Designing a nanobody against bacterial rhodanese

The target is a bacterial rhodanese, or one domain of it: MEILTSKQMVALAKQDIQEVDVNKANEMIKDSKTLIVDVREPGEFAEGHIAGAVNVPRGVLEFKLDPENSKELEHLQKKDLPMLVYCRSGSRSALAVQSIQKLGYSLAVSMIGGMEQWSKDGLPATCK

The starting nanobody, numbered sequentially along its chain, is: EVQLVESGGGLVQAGGSLRLSCVASGITFSGGYIAWYRQPPGNERDWVATIFSELIAYADSVKGRFTVSRDNAKNTLYLQMNSLEPEDTATYYCWDYRNKIWGQGTLVTVSS

Folding the sequences together gives this model.
């Protein structure tokens, strides 16, 4: 059994998923049908996030997005729509997208650079 | 002017195959969000498949039987439909998420 570092796990996940940079992500969210999922912890979300994002922390993501487990987030359980998944820097979201693809979210993508790059580029954020 | 034109529909026996095309003008399909929907007679439009960049998702009812592909040089989206069943009878539409436009539709009739 091969033992991996967290960095190696993220690198492998990135080979299995699609990623978008913050400029492409900003273009995606202009389409009102694009689903936006922030997999950071609630405290991170409260300090600033992308408008329209729903906070689904990485640790519960698979359970909240499985319609056989929960109906709480039915509006995110739309497998026909593109989904932008982001975290602080792009690592947690890469692992998240790799995981939820197995739940049938084949149109999910991870944002490179996460909220850090989004903020550095001066793109709009909200606390609401 | 942005337009989507579907073609390739027709009458086919159950178990048969058809290949539908959706040709775009005024936009490029490269990297875009494009979907196939279908509307059975007297019913609402149902989602069939979506392509986003290199990603493809299918409705459960068509998975394994239908395949989406794209030819960026011809600005064309394809839907290969195999093992057709009478319940696949519908008008098939392509949909561009970015421009929020439908094509005119192409009728597929699957006889038993």
């Amino acid at each position: 059994m091969e033992i991996l570092t967290s960095k190696q796990m993220v690198a492998l996940a990135k080979q299995d998923i699609q990623e978008v940079d913050v400029n492409k992500a900003n273009e995606m969210i202009k389409d009102s049908k694009t689903l936006i999922v922030d997999v950071r912890e609630p405290g991170e979300f409260a300090e600033g996030h992308i408008a329209g994002a729903v906070n689904v922390p990485r640790g519960v993501l698979e359970f909240k997005l499985d319609p056989e487990n929960s109906k709480e987030l039915e509006h995110l359980q739309k497998k026909d729509l593109p989904m932008l998944v982001y975290c602080r820097s792009g690592s947690r979201s890469a692992l998240a997208v790799q995981s939820i693809q197995k739940l049938g979210y084949s149109l999910a993508v991870s944002m490179i650079g996460g909220m850090e790059q989004w903020s550095k580029d001066g793109l709009p954020a909200t606390c609401k | 002017e942005v337009q989507l034109v579907e073609s390739g529909g027709g009458l086919v026996q159950a178990g048969g195959s058809l290949r539908l095309s959706c040709v775009a003008s005024g936009i490029t399909f490269s990297g875009g969000y494009i979907a196939w929907y279908r509307q059975p007679p007297g019913n609402e439009r149902d989602w069939v498949a979506t392509i986003f960049s290199e990603l493809i998702a299918y409705a459960d009812s068509v998975k394994g039987r239908f395949t989406v592909s794209r030819d960026n040089a011809k600005n064309t989206l394809y839907l290969q439909m195999n093992s057709l069943e009478p319940e696949d009878t519908a008008t098939y539409y392509c949909w561009d998420y970015r421009n929020k436009i439908w094509g005119q539709g192409t009728l597929v009739t699957v006889s038993s």

All structures and effects on binding described here are computed estimates, presumably reasonable but never measured.

The first design makes the replacement L55I in the binder's CDR2 loop and is predicted to bind more weakly than the start. Leu55 rests against target Gln18 and Leu107. With isoleucine, the binder has no reliable modelled position, so there are no new contacts to explain the loss. The start remains the running best.

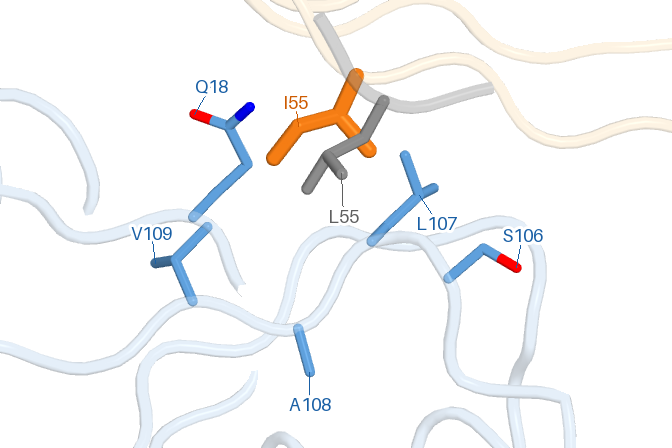
L55I near target Gln18, Leu107 and Val109, with the old side chain gray, the new one orange and target residues blue. These views use one predicted model apiece and draw its polar contacts as dashes; the text counts only contacts that most of the models share.

L55F, at the same position, is predicted to impair binding. The binder's placement is again uncertain. A rigid aromatic ring may fit poorly where leucine lies against target Gln18 and Leu107.

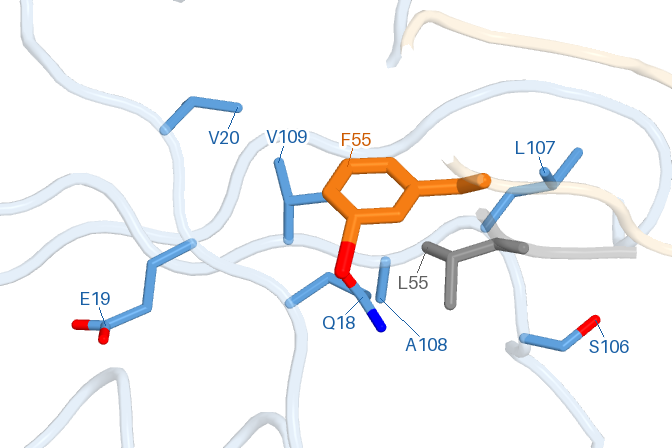
L55F near target Gln18, Val20, Leu107 and Val109.

A57G, further along CDR2, is predicted to strengthen binding greatly. Ala57 presses against target Leu107, whereas glycine only grazes Ser106 and Leu107, and the binder shifts. Its Trp47 now reaches target Leu107 and its Leu55 reaches target Val109. Binder Tyr33 gains a hydrogen bond to the backbone of target Asp80, while binder Thr50 and Tyr97 lose theirs, and Tyr97 leaves target Leu81. Removing the methyl group may let the surfaces settle together more favorably. This design becomes the running best.

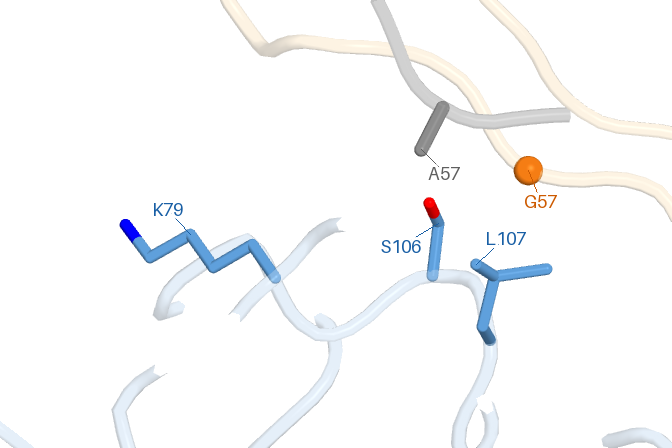
A57G beside target Lys79, Ser106 and Leu107.

With R98T in CDR3, the design is predicted to bind far more weakly than the running best. Arg98 has no consistent partner here, and threonine merely brushes target Asp31, so the contacts do not explain the loss.

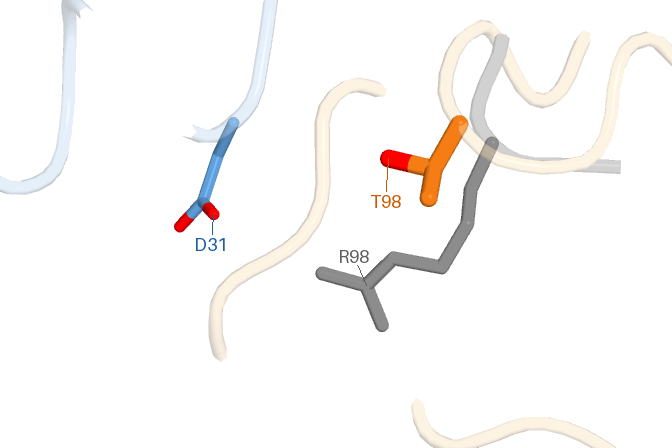
R98T beside target Asp31.

The replacement L55Y is predicted to weaken binding severely. Leu55 now lies against target Gln18, Leu107 and Val109, but the tyrosine variant finds no dependable placement. As with phenylalanine, the ring is probably too bulky for this patch.

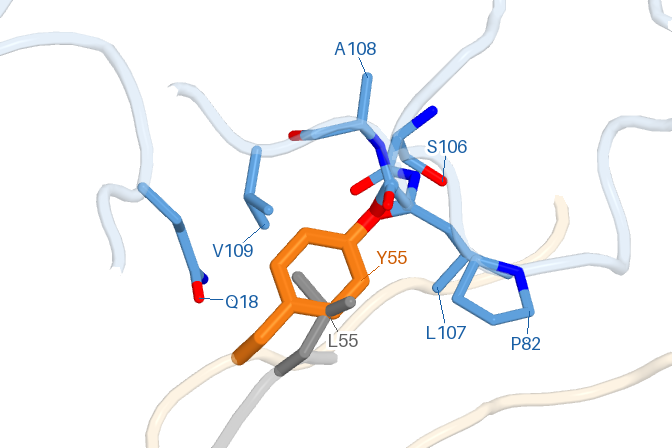
L55Y near target Gln18, Pro82, Leu107 and Val109.

In CDR1, I34M is predicted to impair binding greatly. Neither side chain makes lasting contact with the target, and binder Ser53 even gains a hydrogen bond to target Lys24. The contacts leave this result unexplained.

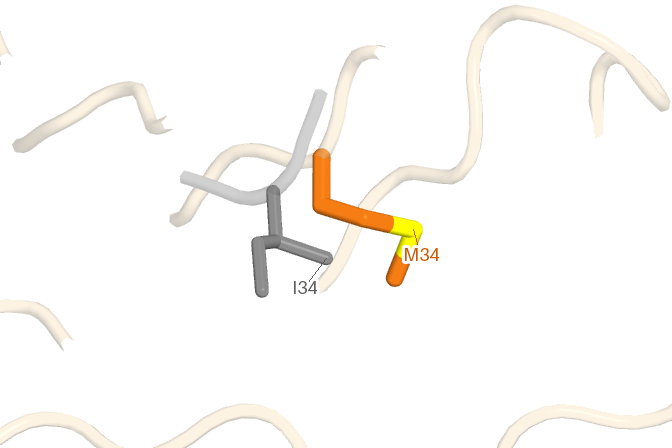
I34M, with no target residue close enough to be drawn.

Next door, Y33I is predicted to improve binding greatly. Tyr33 leans on target Asp80 and Pro82 and hydrogen bonds to the Asp80 backbone. The smaller isoleucine keeps Pro82 and trades Asp80 for target Asp31 and Lys33. Binder Thr50 regains its bond to the Asp80 backbone, binder Tyr97 bonds to Asp80, and binder Ser53 bonds to target Lys24, although binder Leu55 leaves target Gln18. Removing the ring plausibly opens Asp80 to other partners. Y33I joins A57G in the running best.

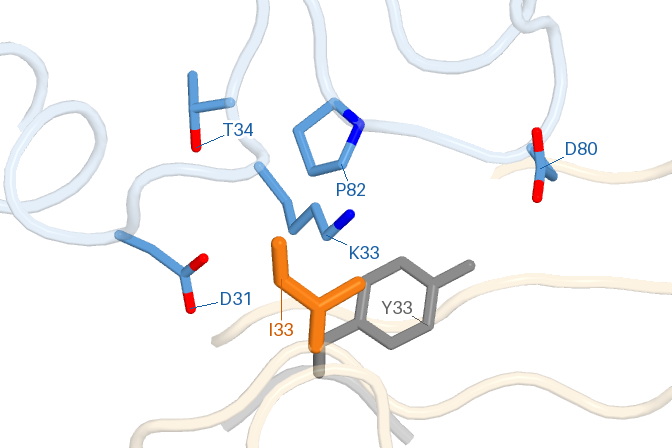
Y33I among target Asp31, Lys33, Asp80 and Pro82.

The L55G design is predicted to bind much more weakly. Leu55 covers a hydrophobic patch formed by target Pro82, Leu107 and Val109, while glycine only skims target Gln18. Binder Phe52 gains contact with target Leu107, and binder Glu54 with target Val20 and Lys24, but binder Ser53 loses its hydrogen bond. The new contacts apparently cannot make up for the missing side chain.

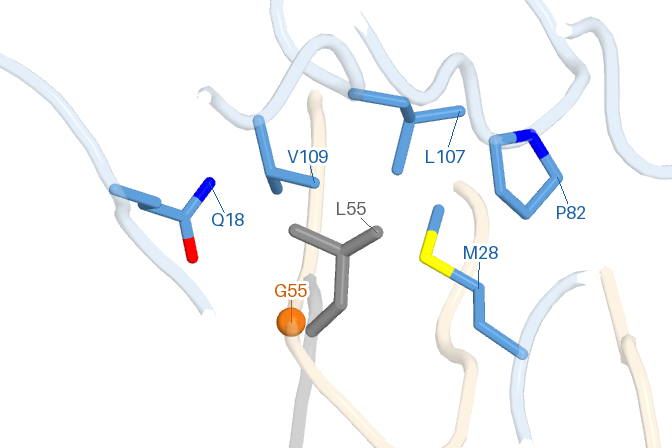
L55G near target Gln18, Pro82, Leu107 and Val109.

L55V is predicted to leave binding about the same. Valine loses target Pro82 but keeps Leu107 and Val109, and the backbone of binder Ile56 gains a hydrogen bond to target Gln18. A compact aliphatic group seems sufficient. Since valine branches near the backbone as isoleucine does, branching alone is unlikely to explain L55I, which was tried on a different background. The running best keeps leucine.

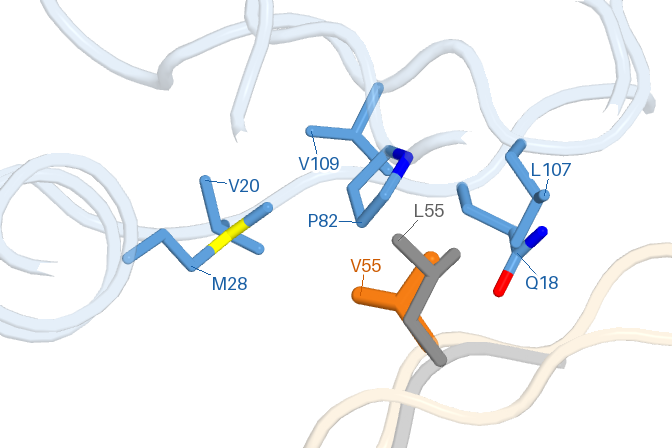
L55V near target Gln18, Pro82, Leu107 and Val109.

T50E, in CDR2, is predicted to weaken binding sharply. Thr50 hydrogen bonds to the backbone of target Asp80 and touches target Leu107. With glutamate, no trustworthy arrangement emerges. A longer, negatively charged side chain probably suits neither the acidic nor the hydrophobic neighbor.

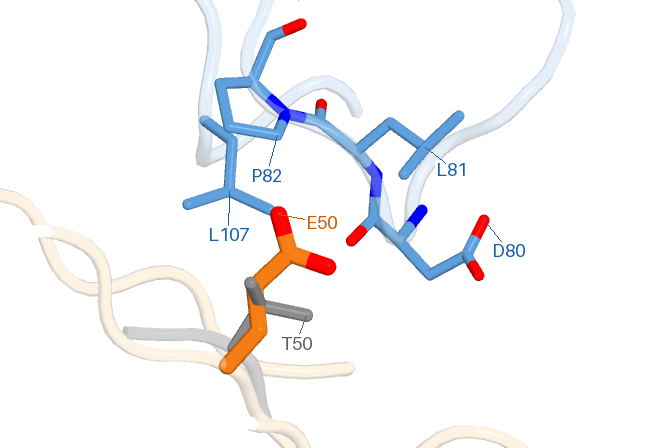
T50E, overlaid on the earlier design's position, near target Asp80, Leu81, Pro82 and Leu107.

In CDR3, Y97L is predicted to impair binding severely. Tyr97 lies against target Lys33 and Leu81 and hydrogen bonds to both the backbone and side chain of target Asp80. Leucine retains only the Lys33 contact, suggesting that the ring's reach and its hydroxyl group matter.

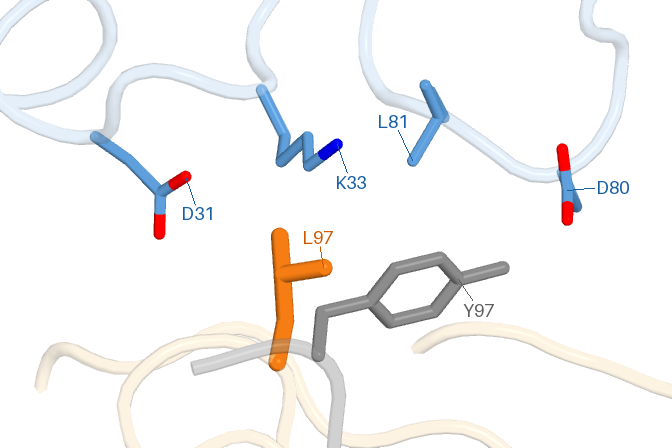
Y97L near target Lys33, Asp80 and Leu81.

With K100E, also in CDR3, the design is predicted to bind more tightly. Lys100 has no regular partner, whereas glutamate forms a salt bridge with target Lys33. Reversing the charge likely supplies an attraction where two lysines could offer none. K100E is carried forward in the running best.

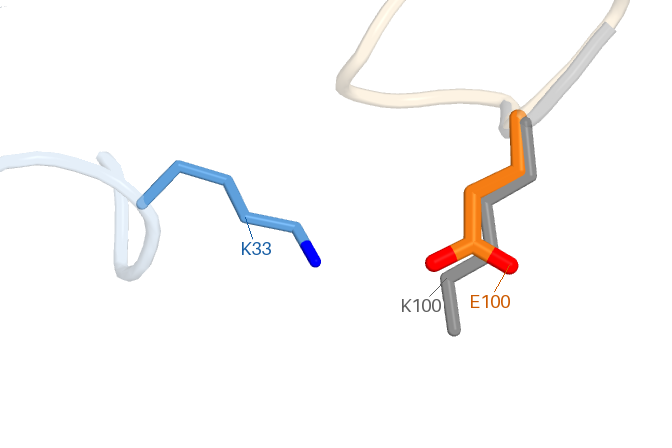
K100E beside target Lys33.

The T50Y design is predicted to bind far more weakly. In place of threonine's contacts with target Asp80 and Leu107, there is no well-defined interface. Tyrosine also has a hydroxyl group, but probably holds it too far out. Together with T50E, this suggests room for only a small side chain.

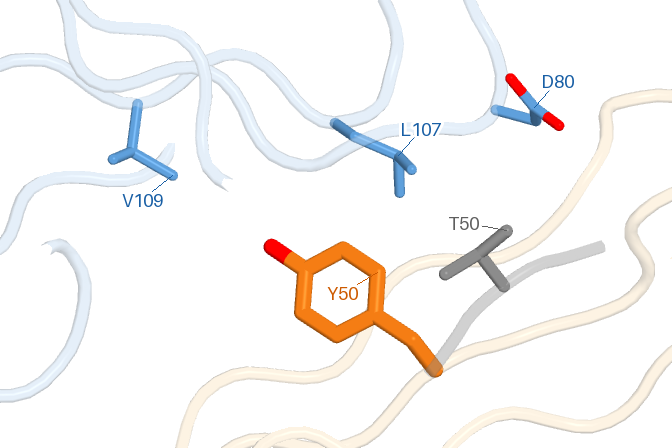
T50Y near target Asp80, Leu107 and Val109.

F52W, in CDR2, is predicted to weaken binding greatly. Phe52 sits against target Met28 and Pro82. Tryptophan keeps Met28 but leaves Pro82 for target Lys24 and Glu27. The larger ring seems to exchange a good hydrophobic fit for charged neighbors, and a contact gained between binder Tyr97 and target Lys33 does not compensate.

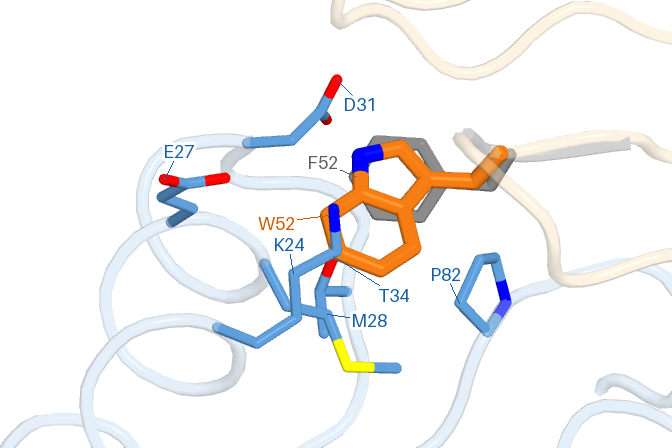
F52W near target Lys24, Glu27, Met28 and Pro82.

Predicted binding is essentially unchanged by G31K in CDR1. Neither glycine nor lysine engages the target consistently, and the replacement is not kept.

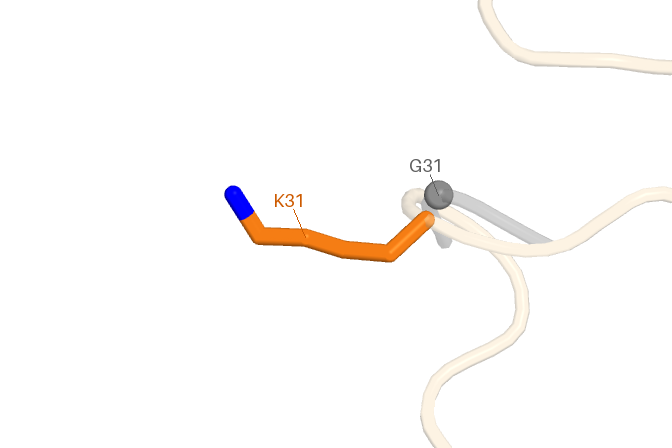
G31K, with no target residue near enough to be shown.

R98T, now made on the current running best, is predicted to make little difference to binding. Here Arg98 forms a salt bridge with target Asp31, which threonine hardly reaches. The bridge therefore appears dispensable, yet the same replacement was very costly earlier, when there was no bridge to lose. The contacts do not account for this dependence on background. Arg98 stays.

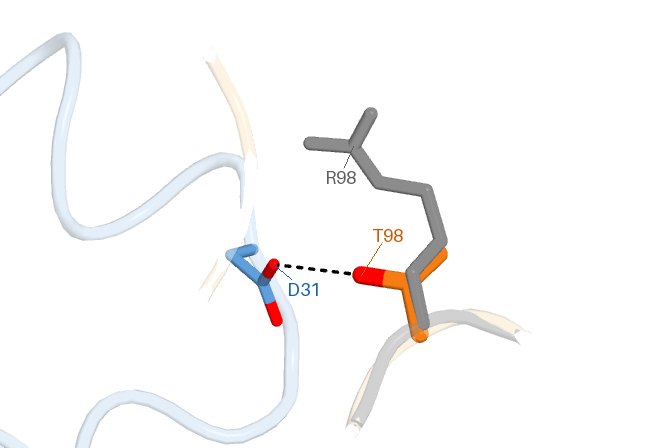
R98T next to target Asp31.

The replacement G57L is predicted to impair binding greatly. Gly57 sits just at the edge of target Ser106 and Leu107, and with leucine the binder cannot be placed reliably. Since glycine also outperforms alanine, a side chain here probably obstructs the loop's approach. Glycine is retained.

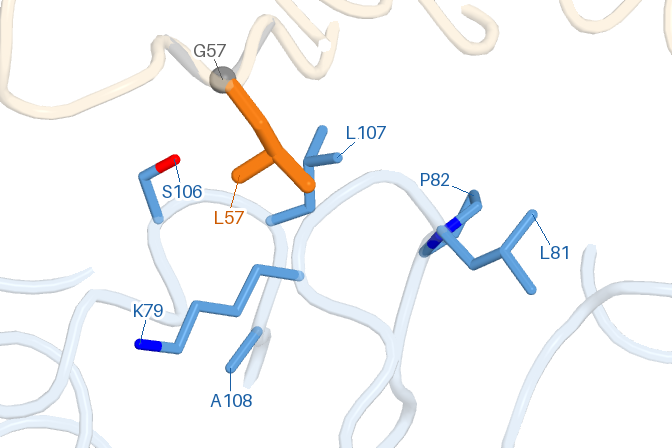
G57L, overlaid on the earlier design's position, near target Lys79, Ser106 and Leu107.

The best design overall combines Y33I, A57G and K100E. It has a well-defined modelled interface and is predicted to bind far more tightly than the start. Its sequence is: EVQLVESGGGLVQAGGSLRLSCVASGITFSGGIIAWYRQPPGNERDWVATIFSELIGYADSVKGRFTVSRDNAKNTLYLQMNSLEPEDTATYYCWDYRNEIWGQGTLVTVSS

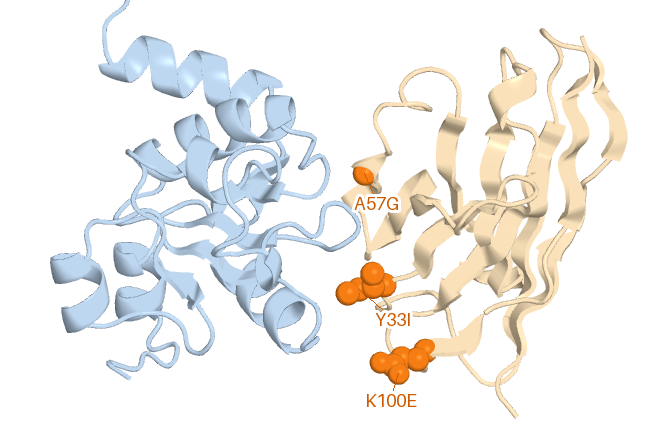
The whole final complex, with the target pale blue, the binder pale orange and the side chains that differ from the start as orange spheres.

The predictions favor a binder that covers the target's hydrophobic Met28, Pro82, Leu107 and Val109 with closely fitted side chains: isoleucine at 33, phenylalanine at 52 and leucine or valine at 55, supported by framework Trp47, with glycine at 57 apparently making room. They also favor hydrogen bonds to target Asp80 from the binder's small Thr50 and long Tyr97, and a negative charge at 100 facing target Lys33. Binder Tyr37, Ser53 and the backbone of Tyr58 add hydrogen bonds to target Asp80, Lys24 and Ser106, respectively, though their importance is untested.

The predictions disfavor long or bulky side chains at binder positions 50 and 57, tryptophan at 52, leucine at 97, methionine at 34, and glycine, isoleucine or an aromatic ring at 55. Replacing Arg98 calls for caution, because its predicted effect depends on the rest of the design.